User: How can a nanobody grip a surface where charged side chains of both signs lie among small nonpolar patches? The target is a phage tail assembly chaperone from Pseudomonadota.

Target sequence: MAKQETTAALDQTEAKKNPNQETVPLDSPIQRGEQTINEVLVRKPMAGELRGVSLQDLLQMDVLALRRVLPRITIPTLTENEISRMDPADLTQLGVAVTGFLVQKRFKEEASLTA

Starting nanobody: EVQLVESGGRLVRTGGSLRLSCAASGFTFSDYDMGWFRQAPGKEREVVAAISHDGEGPWHADFVKGRFTISRDNAKNTVYLQMNSLKPEDTAVYYCAARNPLNGSSGLEYDYWGQGTQVTVSS

The predicted pose of the binder on its target:
């Protein structure tokens, strides 16, 4: 009984279960007619999905680089038009998710120690 | 040459269950992200569920969470939508769609669409 309560509440997170994707809630949800999209999954890009996009530009969160990559790796698929009209804070969070997938785990461990 | 063929749509009573299937051919299925969409008369098409090419991290629209489940079987080139606790507002034509993320940034929408299957939920 006790272990079910603690484990079930904490273990439903997508980040713990799948390190190759991240759920990003949107402060300004995307409107598609009457439908509202309140959150988007960003998955780790395959190398081929980075084709035509500079890794350096992605690591610097260049808006044009993000506009090119995000349609390839968002679930549901976001269009370039939607990304271009997105709240900048939400775009930044999507960019953080992308850059997080580009950093080797040993560098993340170093950053965790200083932060 | 590319074909997406939906099946399983039918008349079902409120509270019932239904499983839709979408058989794909003419492309390498395991490279494609898949989605289910629906369109009721007089309404804009809306995304119901989506799933990555590798089958992990399925996404469901808020209005179907807990009731619908998307899945895929890459060995059978098929994507499914299990629909439980059906309501009259779920009445629509349901479409299967496919997108190859490697086709570049100009692919702003899904690349291929099925012809749809009618789901009717009666009281």
């Amino acid at each position: 009984m006790a272990k079910q309560e603690t484990t079930a509440a904490l273990d439903q997170t997508e980040a713990k279960k799948n390190p190759n994707q991240e759920t990003v809630p949107l402060d300004s949800p995307i409107q598609r007619g009457e439908q509202t999209i309140n959150e988007v999954l960003v998955r780790k890009p395959m190398a081929g999905e980075l084709r035509g996009v500079s890794l350096q530009d992605l690591l610097q969160m260049d808006v044009l680089a993000l506009r090119r990559v995000l349609p390839r790796i968002t679930i549901p698929t976001l269009t370039e038009n939607e990304i271009s009209r997105m709240d900048p804070a939400d775009l930044t969070q999507l960019g953080v998710a992308v850059t997080g997938f580009l950093v080797q785990k040993r560098f993340k461990e170093e950053a965790s120690l200083t932060a | 040459e590319v074909q997406l063929v939906e099946s399983g749509g039918r008349l079902v009573r409120t509270g019932g269950s239904l499983r839709l299937s979408c058989a794909a051919s003419g492309f390498t299925f395991s490279d494609y992200d898949m989605g289910w969409f629906r369109q009721a008369p007089g309404k804009e098409r809306e995304v119901v569920a989506a799933i990555s090419h590798d089958g992990e991290g399925p996404w469901h629209a808020d209005f179907v969470k807990g009731r619908f489940t998307i899945s895929r079987d890459n060995a059978k080139n098929t994507v499914y939508l299990q629909m439980n606790s059906l309501k009259p507002e779920d009445t629509a034509v349901y479409y299967c769609a496919a997108r190859n993320p490697l086709n570049g940034s100009s692919g702003l929408e899904y690349d291929y669409w099925g012809q749809g299957t009618q789901v009717t939920v009666s009281s």

Advisor: It has to cover the nonpolar patches without burying charges that lack a partner. Every structure and outcome here is computed, and none of these nanobodies has been made or assayed. Numbering runs sequentially along each chain, not by an antibody scheme. Each round mutates the reference, meaning the best binder so far, and is compared with it.

User: What does histidine in place of Arg99 do in CDR3?

Advisor: The modelled interface improves, and this variant becomes the reference. Histidine gives up arginine's hydrogen bond to the backbone of target Pro71 but still rests against target Thr77. Binder Glu56 gains a backbone hydrogen bond with target Gln21. A shorter, mostly neutral side chain may sit more easily near the target's arginines.

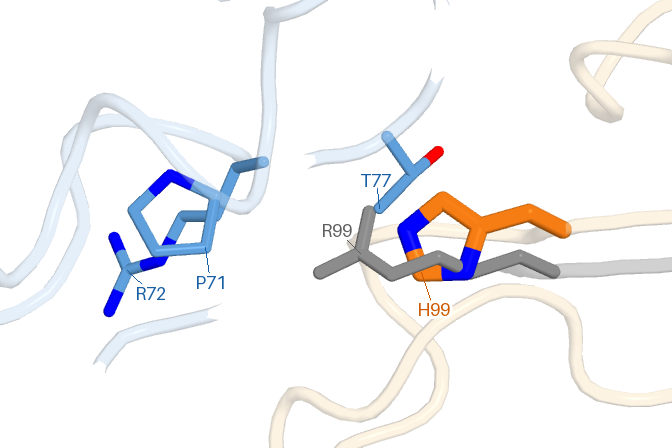
Histidine (orange) in place of Arg99 (gray), with target Pro71, Arg72 and Thr77 (blue). Each close-up shows one of several predicted models, with close polar atoms joined by dashes; a bond that most other predictions lack is treated as absent in the text.

User: And arginine in place of Asp33 in CDR1, with glutamine in place of Glu109 in CDR3?

Advisor: The pair is predicted to destabilize the complex severely. Asp33 forms a salt bridge with target Arg43, and Glu109 forms one with target Arg32. The variant has no reliable binding pose, plausibly because one charge is reversed and the other removed.

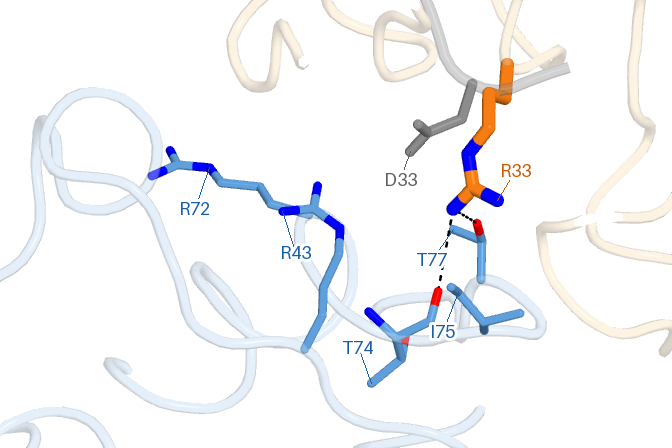
Arginine in place of Asp33, with target Arg43, Arg72 and Ile75.

User: What about asparagine in place of Tyr110 in CDR3?

Advisor: The modelled interface deteriorates sharply. Tyr110 lies against Thr77 in a target loop, and with asparagine the binder cannot be placed confidently. A small amide probably cannot replace the ring's broad packing surface.

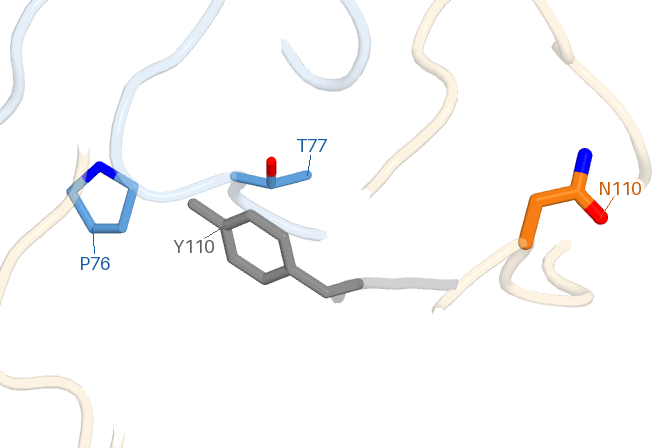
Asparagine in place of Tyr110, overlaid on the reference pose, with target Pro76 and Thr77.

User: How does CDR3 take tryptophan in place of Pro101 and threonine in place of Glu109?

Advisor: They are predicted to destabilize the complex greatly, leaving its arrangement uncertain. Pro101 nestles against the target's helical residues Glu49 and Arg72, where tryptophan may be too bulky. Threonine also lacks the charge to pair with target Arg32, so either mutation could be responsible.

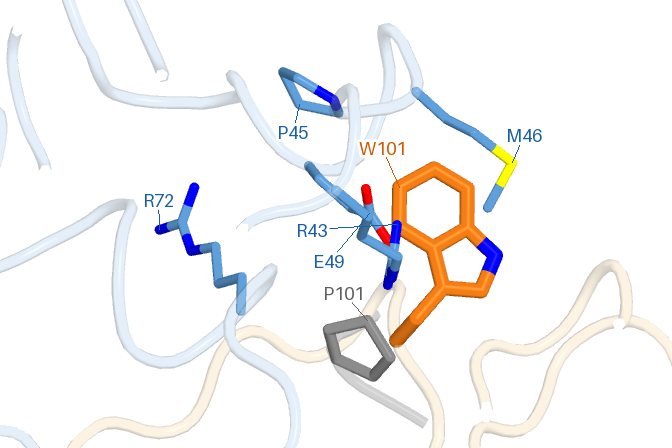
Tryptophan in place of Pro101, overlaid on the reference pose, with target Met46, Glu49 and Arg72.

User: What follows from tyrosine in place of His53 in CDR2?

Advisor: The modelled interface holds about level, so the reference keeps histidine. His53 touches target Arg43 and Met46, while tyrosine touches only Arg43. Either ring seems an adequate partner for arginine's flat charged group.

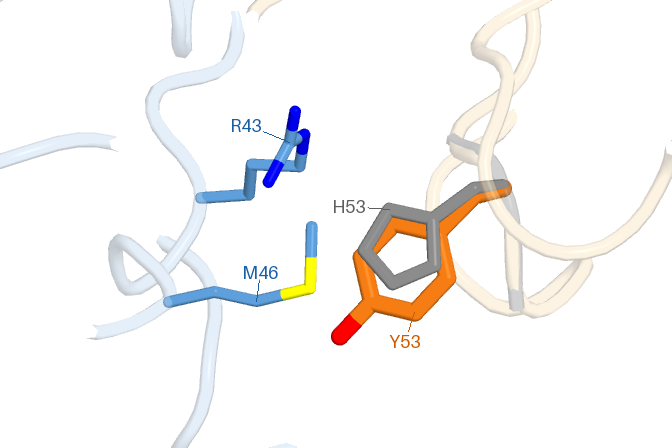
Tyrosine in place of His53, with target Arg43 and Met46.

User: And aspartate in place of Ser52 in CDR2, with methionine in place of Glu109?

Advisor: The modelled interface deteriorates badly, and no dependable pose emerges. Ser52 only grazes target Arg43 and Ile75, while methionine cannot keep Glu109's salt bridge to target Arg32. Each variant lacking Glu109 fares poorly, which suggests that its charge matters, but each also carries another mutation.

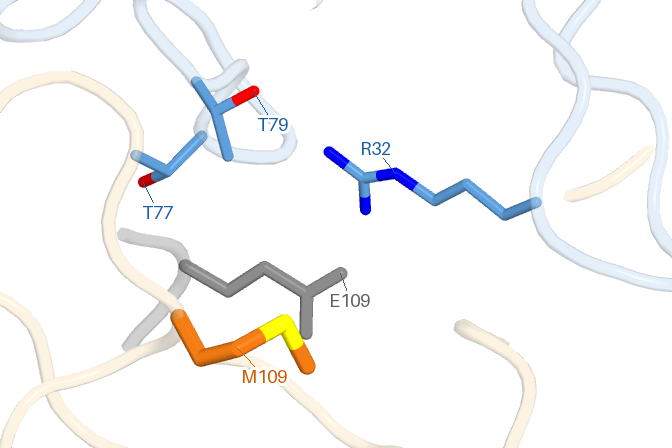
Methionine in place of Glu109, overlaid on the reference pose, with target Arg32, Thr77 and Thr79.

User: What happens with asparagine in place of Leu102 in CDR3?

Advisor: This mutation is predicted to destabilize the complex strongly. Leucine covers Gly48 and Glu49 on a target helix, whereas the variant has no trustworthy placement. Glycine leaves a flat patch that probably favors a nonpolar cover over an amide that must shed water.

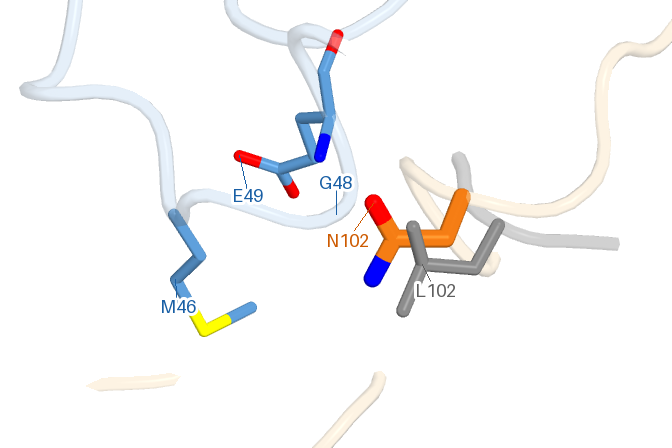
Asparagine in place of Leu102, overlaid on the reference pose, with target Met46, Gly48 and Glu49.

User: What about tyrosine in place of Ala50 in CDR2, plus phenylalanine in place of Leu102?

Advisor: The modelled interface deteriorates steeply, with no convincing bound arrangement. Ala50 sets its methyl group against target Pro76, where a tyrosine ring may not fit. The side chain over target Gly48 and Glu49 changes too, so this round cannot separate the effects.

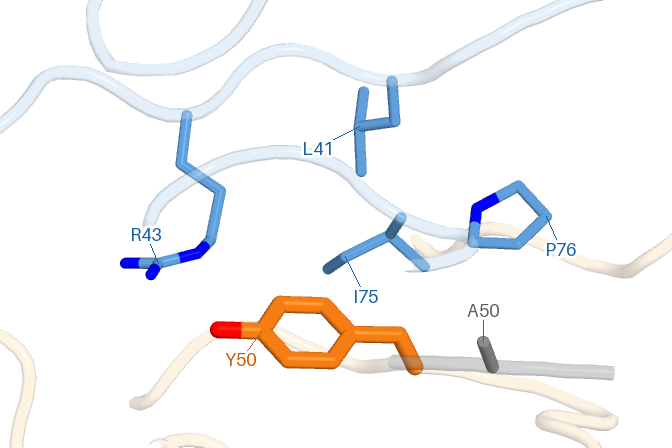
Tyrosine in place of Ala50, with target Leu41, Ile75 and Pro76.

User: And phenylalanine in place of Leu102 with glycine in place of its neighbor Asn103?

Advisor: Together they are predicted to stabilize the complex, and both enter the reference. Phe102 keeps leucine's contact with target Gly48 but not Glu49, and position 103 has no persistent contact before or after. Binder Asp33 gains packing against target Arg43, as does binder His99 against target Arg72. Glycine may help the loop settle, though neither mutation is isolated. Since phenylalanine can fit, Tyr50 looks the likelier problem in the previous round.

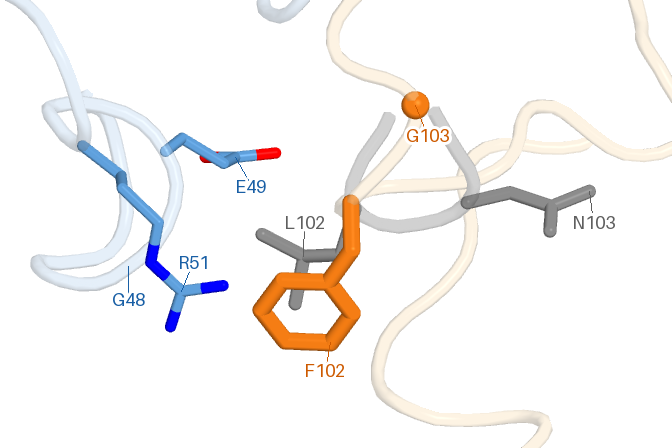
Phenylalanine in place of Leu102 and glycine in place of Asn103, with target Gly48, Glu49 and Arg51.

User: What comes of histidine in place of Ser52, with tryptophan in place of Leu108 in CDR3?

Advisor: The modelled interface deteriorates greatly. His52 turns serine's faint contacts into a hydrogen bond with target Gln21 and packing against Arg43 and Ile75. Trp108, however, loses leucine's light touch on target Thr77 through Thr79. Despite some new contacts elsewhere, binder Ala50 leaves target Pro76, and binder His99 stops packing against target Arg72 and Thr77. The added bulk may shift the binder.

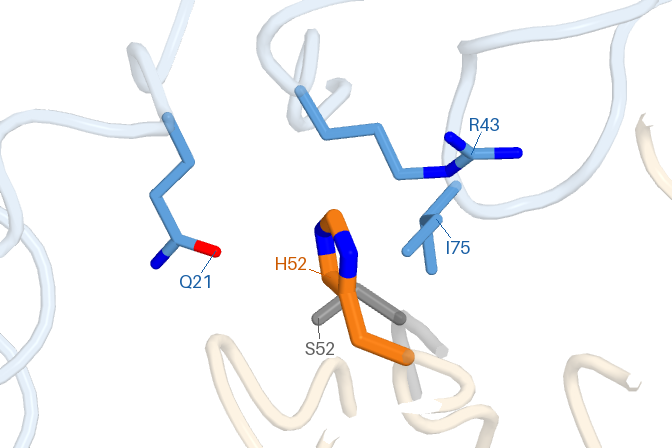
Histidine in place of Ser52, with target Gln21, Arg43 and Ile75.

User: How about aspartate in place of both His99 and Gly107 in CDR3?

Advisor: That is predicted to destabilize the complex severely, and the pose becomes unreliable. His99 hydrogen-bonds to the backbone of target Pro71 and lies against Arg72 and Thr77, but charged aspartate cannot donate such a bond. Gly107 skims target Thr79 and may lack room for a side chain.

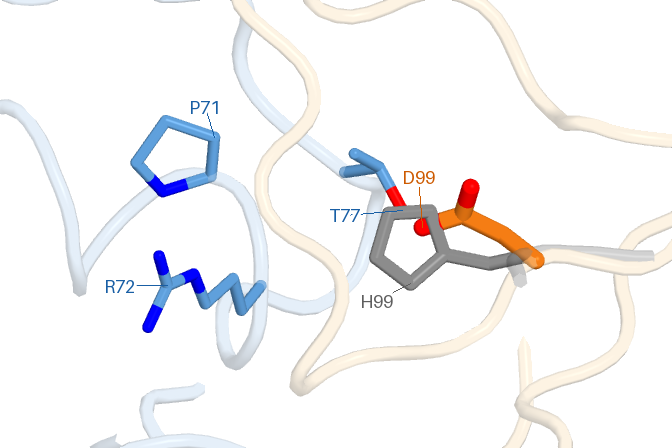
Aspartate in place of His99, overlaid on the reference pose, with target Pro71, Arg72 and Thr77.

User: And threonine in place of Asp33, with glutamate in place of Asp54 in CDR2?

Advisor: The modelled interface deteriorates. Thr33 only brushes target Arg43 and Thr77, losing the Arg43 salt bridge and the packing against Ile75. Position 54 has no lasting contact either way. The missing charge is the likelier cause, and a new hydrogen bond from binder Ser52 to target Arg43 apparently cannot compensate.

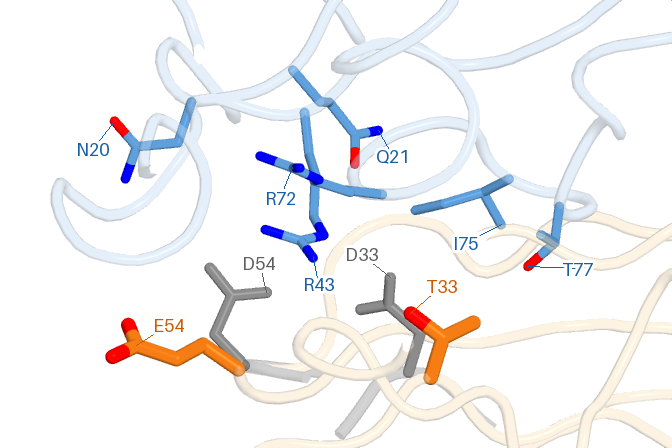
Threonine in place of Asp33 and glutamate in place of Asp54, with target Gln21, Arg43, Ile75 and Thr77.

User: What about tyrosine in place of His53 with arginine in place of His99?

Advisor: Predicted stability is essentially unchanged, and the reference stays. Tyr53 again keeps target Arg43 and drops Met46. Arg99 hydrogen-bonds to target Thr77 and the backbones of Pro71 and Arg72, but brings positive charge close to Arg43. The gains and costs may cancel.

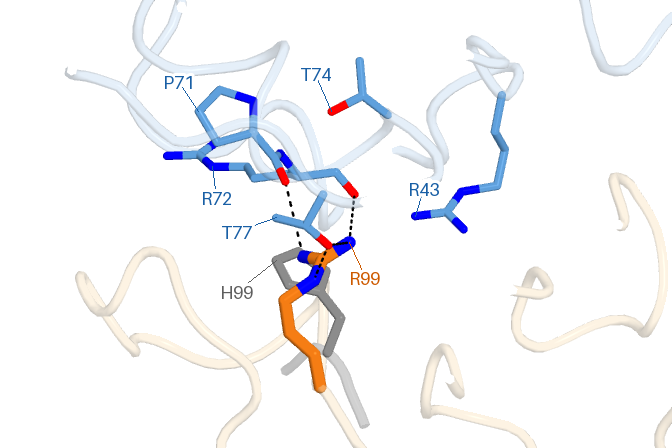
Arginine in place of His99, with target Arg43, Pro71, Arg72 and Thr77.

User: What does aspartate in place of Glu56 do in CDR2?

Advisor: The modelled interface is much the same, so Glu56 remains. In this reference, glutamate only skims target Asn18 and Gln21. Aspartate makes a backbone hydrogen bond with Gln21, to no evident benefit.

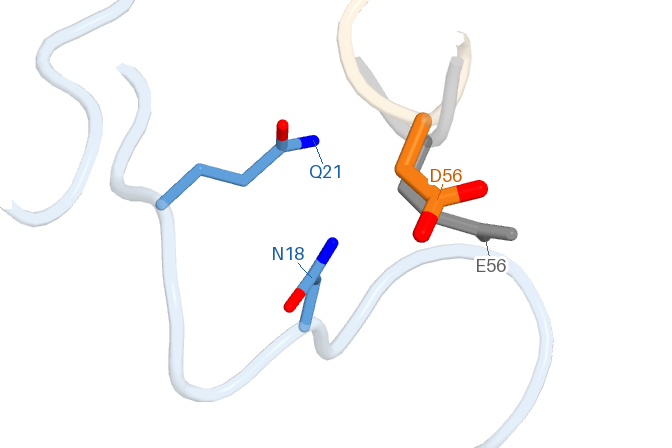
Aspartate in place of Glu56, with target Asn18 and Gln21.

User: And tyrosine in place of His53 with glycine in place of Leu108?

Advisor: The modelled interface improves, and the reference takes both. Tyr53 contacts target Arg43 without Met46, while Gly108, like leucine, merely grazes target Thr77 through Thr79. Binder Ser52 and Glu56 gain hydrogen bonds to target Arg43 and Asn18, respectively. Binder Pro101 meets target Arg72, although His99 loses its hold on target Pro71 and Arg72. Tyrosine alone is neutral in an earlier reference, so trimming position 108 may help, but the contacts do not settle why.

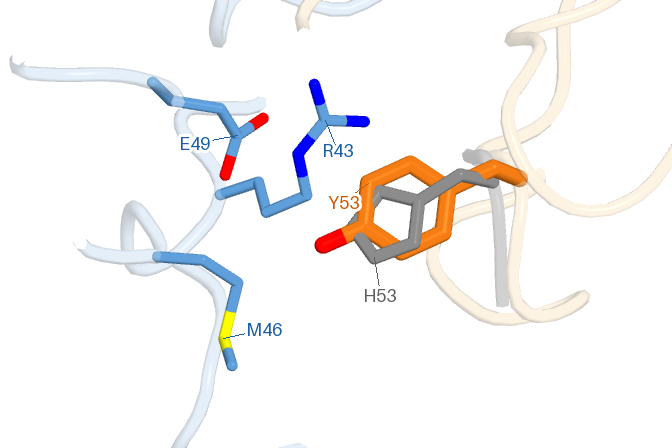
Tyrosine in place of His53, with target Arg43, Met46 and Glu49.

User: How does CDR2 take methionine in place of Ile51 and aspartate in place of Tyr53?

Advisor: They are predicted to destabilize the complex greatly. Either residue at position 51 scarcely reaches target Ile75. Asp53 loses the ring's packing against target Arg43 and sits near target Glu49, so lost packing and charge repulsion are plausible causes.

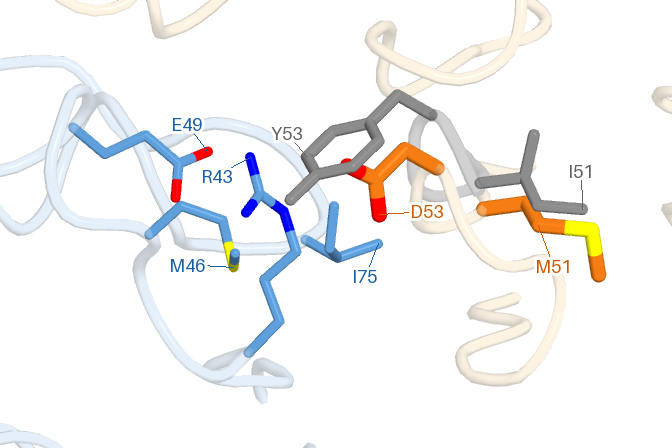
Aspartate in place of Tyr53 and methionine in place of Ile51, with target Arg43, Glu49 and Ile75.

User: Which design is best overall, and what does this target want?

Advisor: The variant carrying Tyr53, His99, Phe102, Gly103 and Gly108 leads, with a confidently modelled interface that improves greatly on the start.

Its sequence: EVQLVESGGRLVRTGGSLRLSCAASGFTFSDYDMGWFRQAPGKEREVVAAISYDGEGPWHADFVKGRFTISRDNAKNTVYLQMNSLKPEDTAVYYCAAHNPFGGSSGGEYDYWGQGTQVTVSS

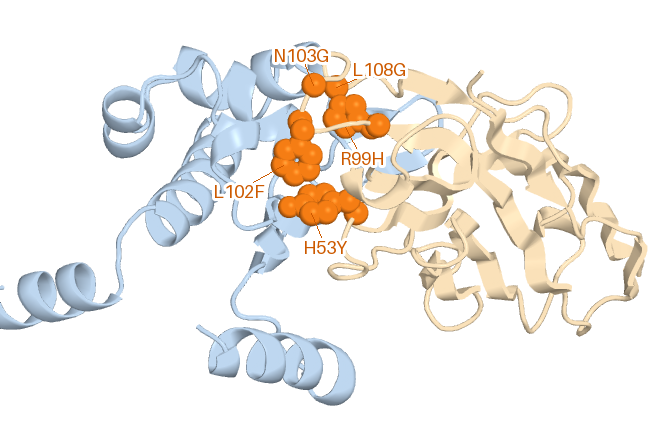
The final complex, with the target pale blue, the binder pale orange and side chains that differ from the start as orange spheres.

The predictions favor acidic binder residues at 33 and 109, near target Arg43 and Arg32, although the Glu109 salt bridge is not a steady feature of the final model. They also favor a ring at 53 against target Arg43, His99 and Tyr110 against target Thr77, and Pro101 followed by a large nonpolar residue over target Gly48 and Glu49. Binder Trp59 covers target Leu41, Ile75 and Pro76, and framework Lys43 and Lys65 pair with target Glu34 and Glu39, but no round varies them.

The favored designs keep binder positions 50, 52 and 107 small, and avoid tryptophan at 108, a small polar residue at 102 and negative charge at 53. Much of this is inferred from paired mutations, so the preference at any one position is less certain than the overall pattern.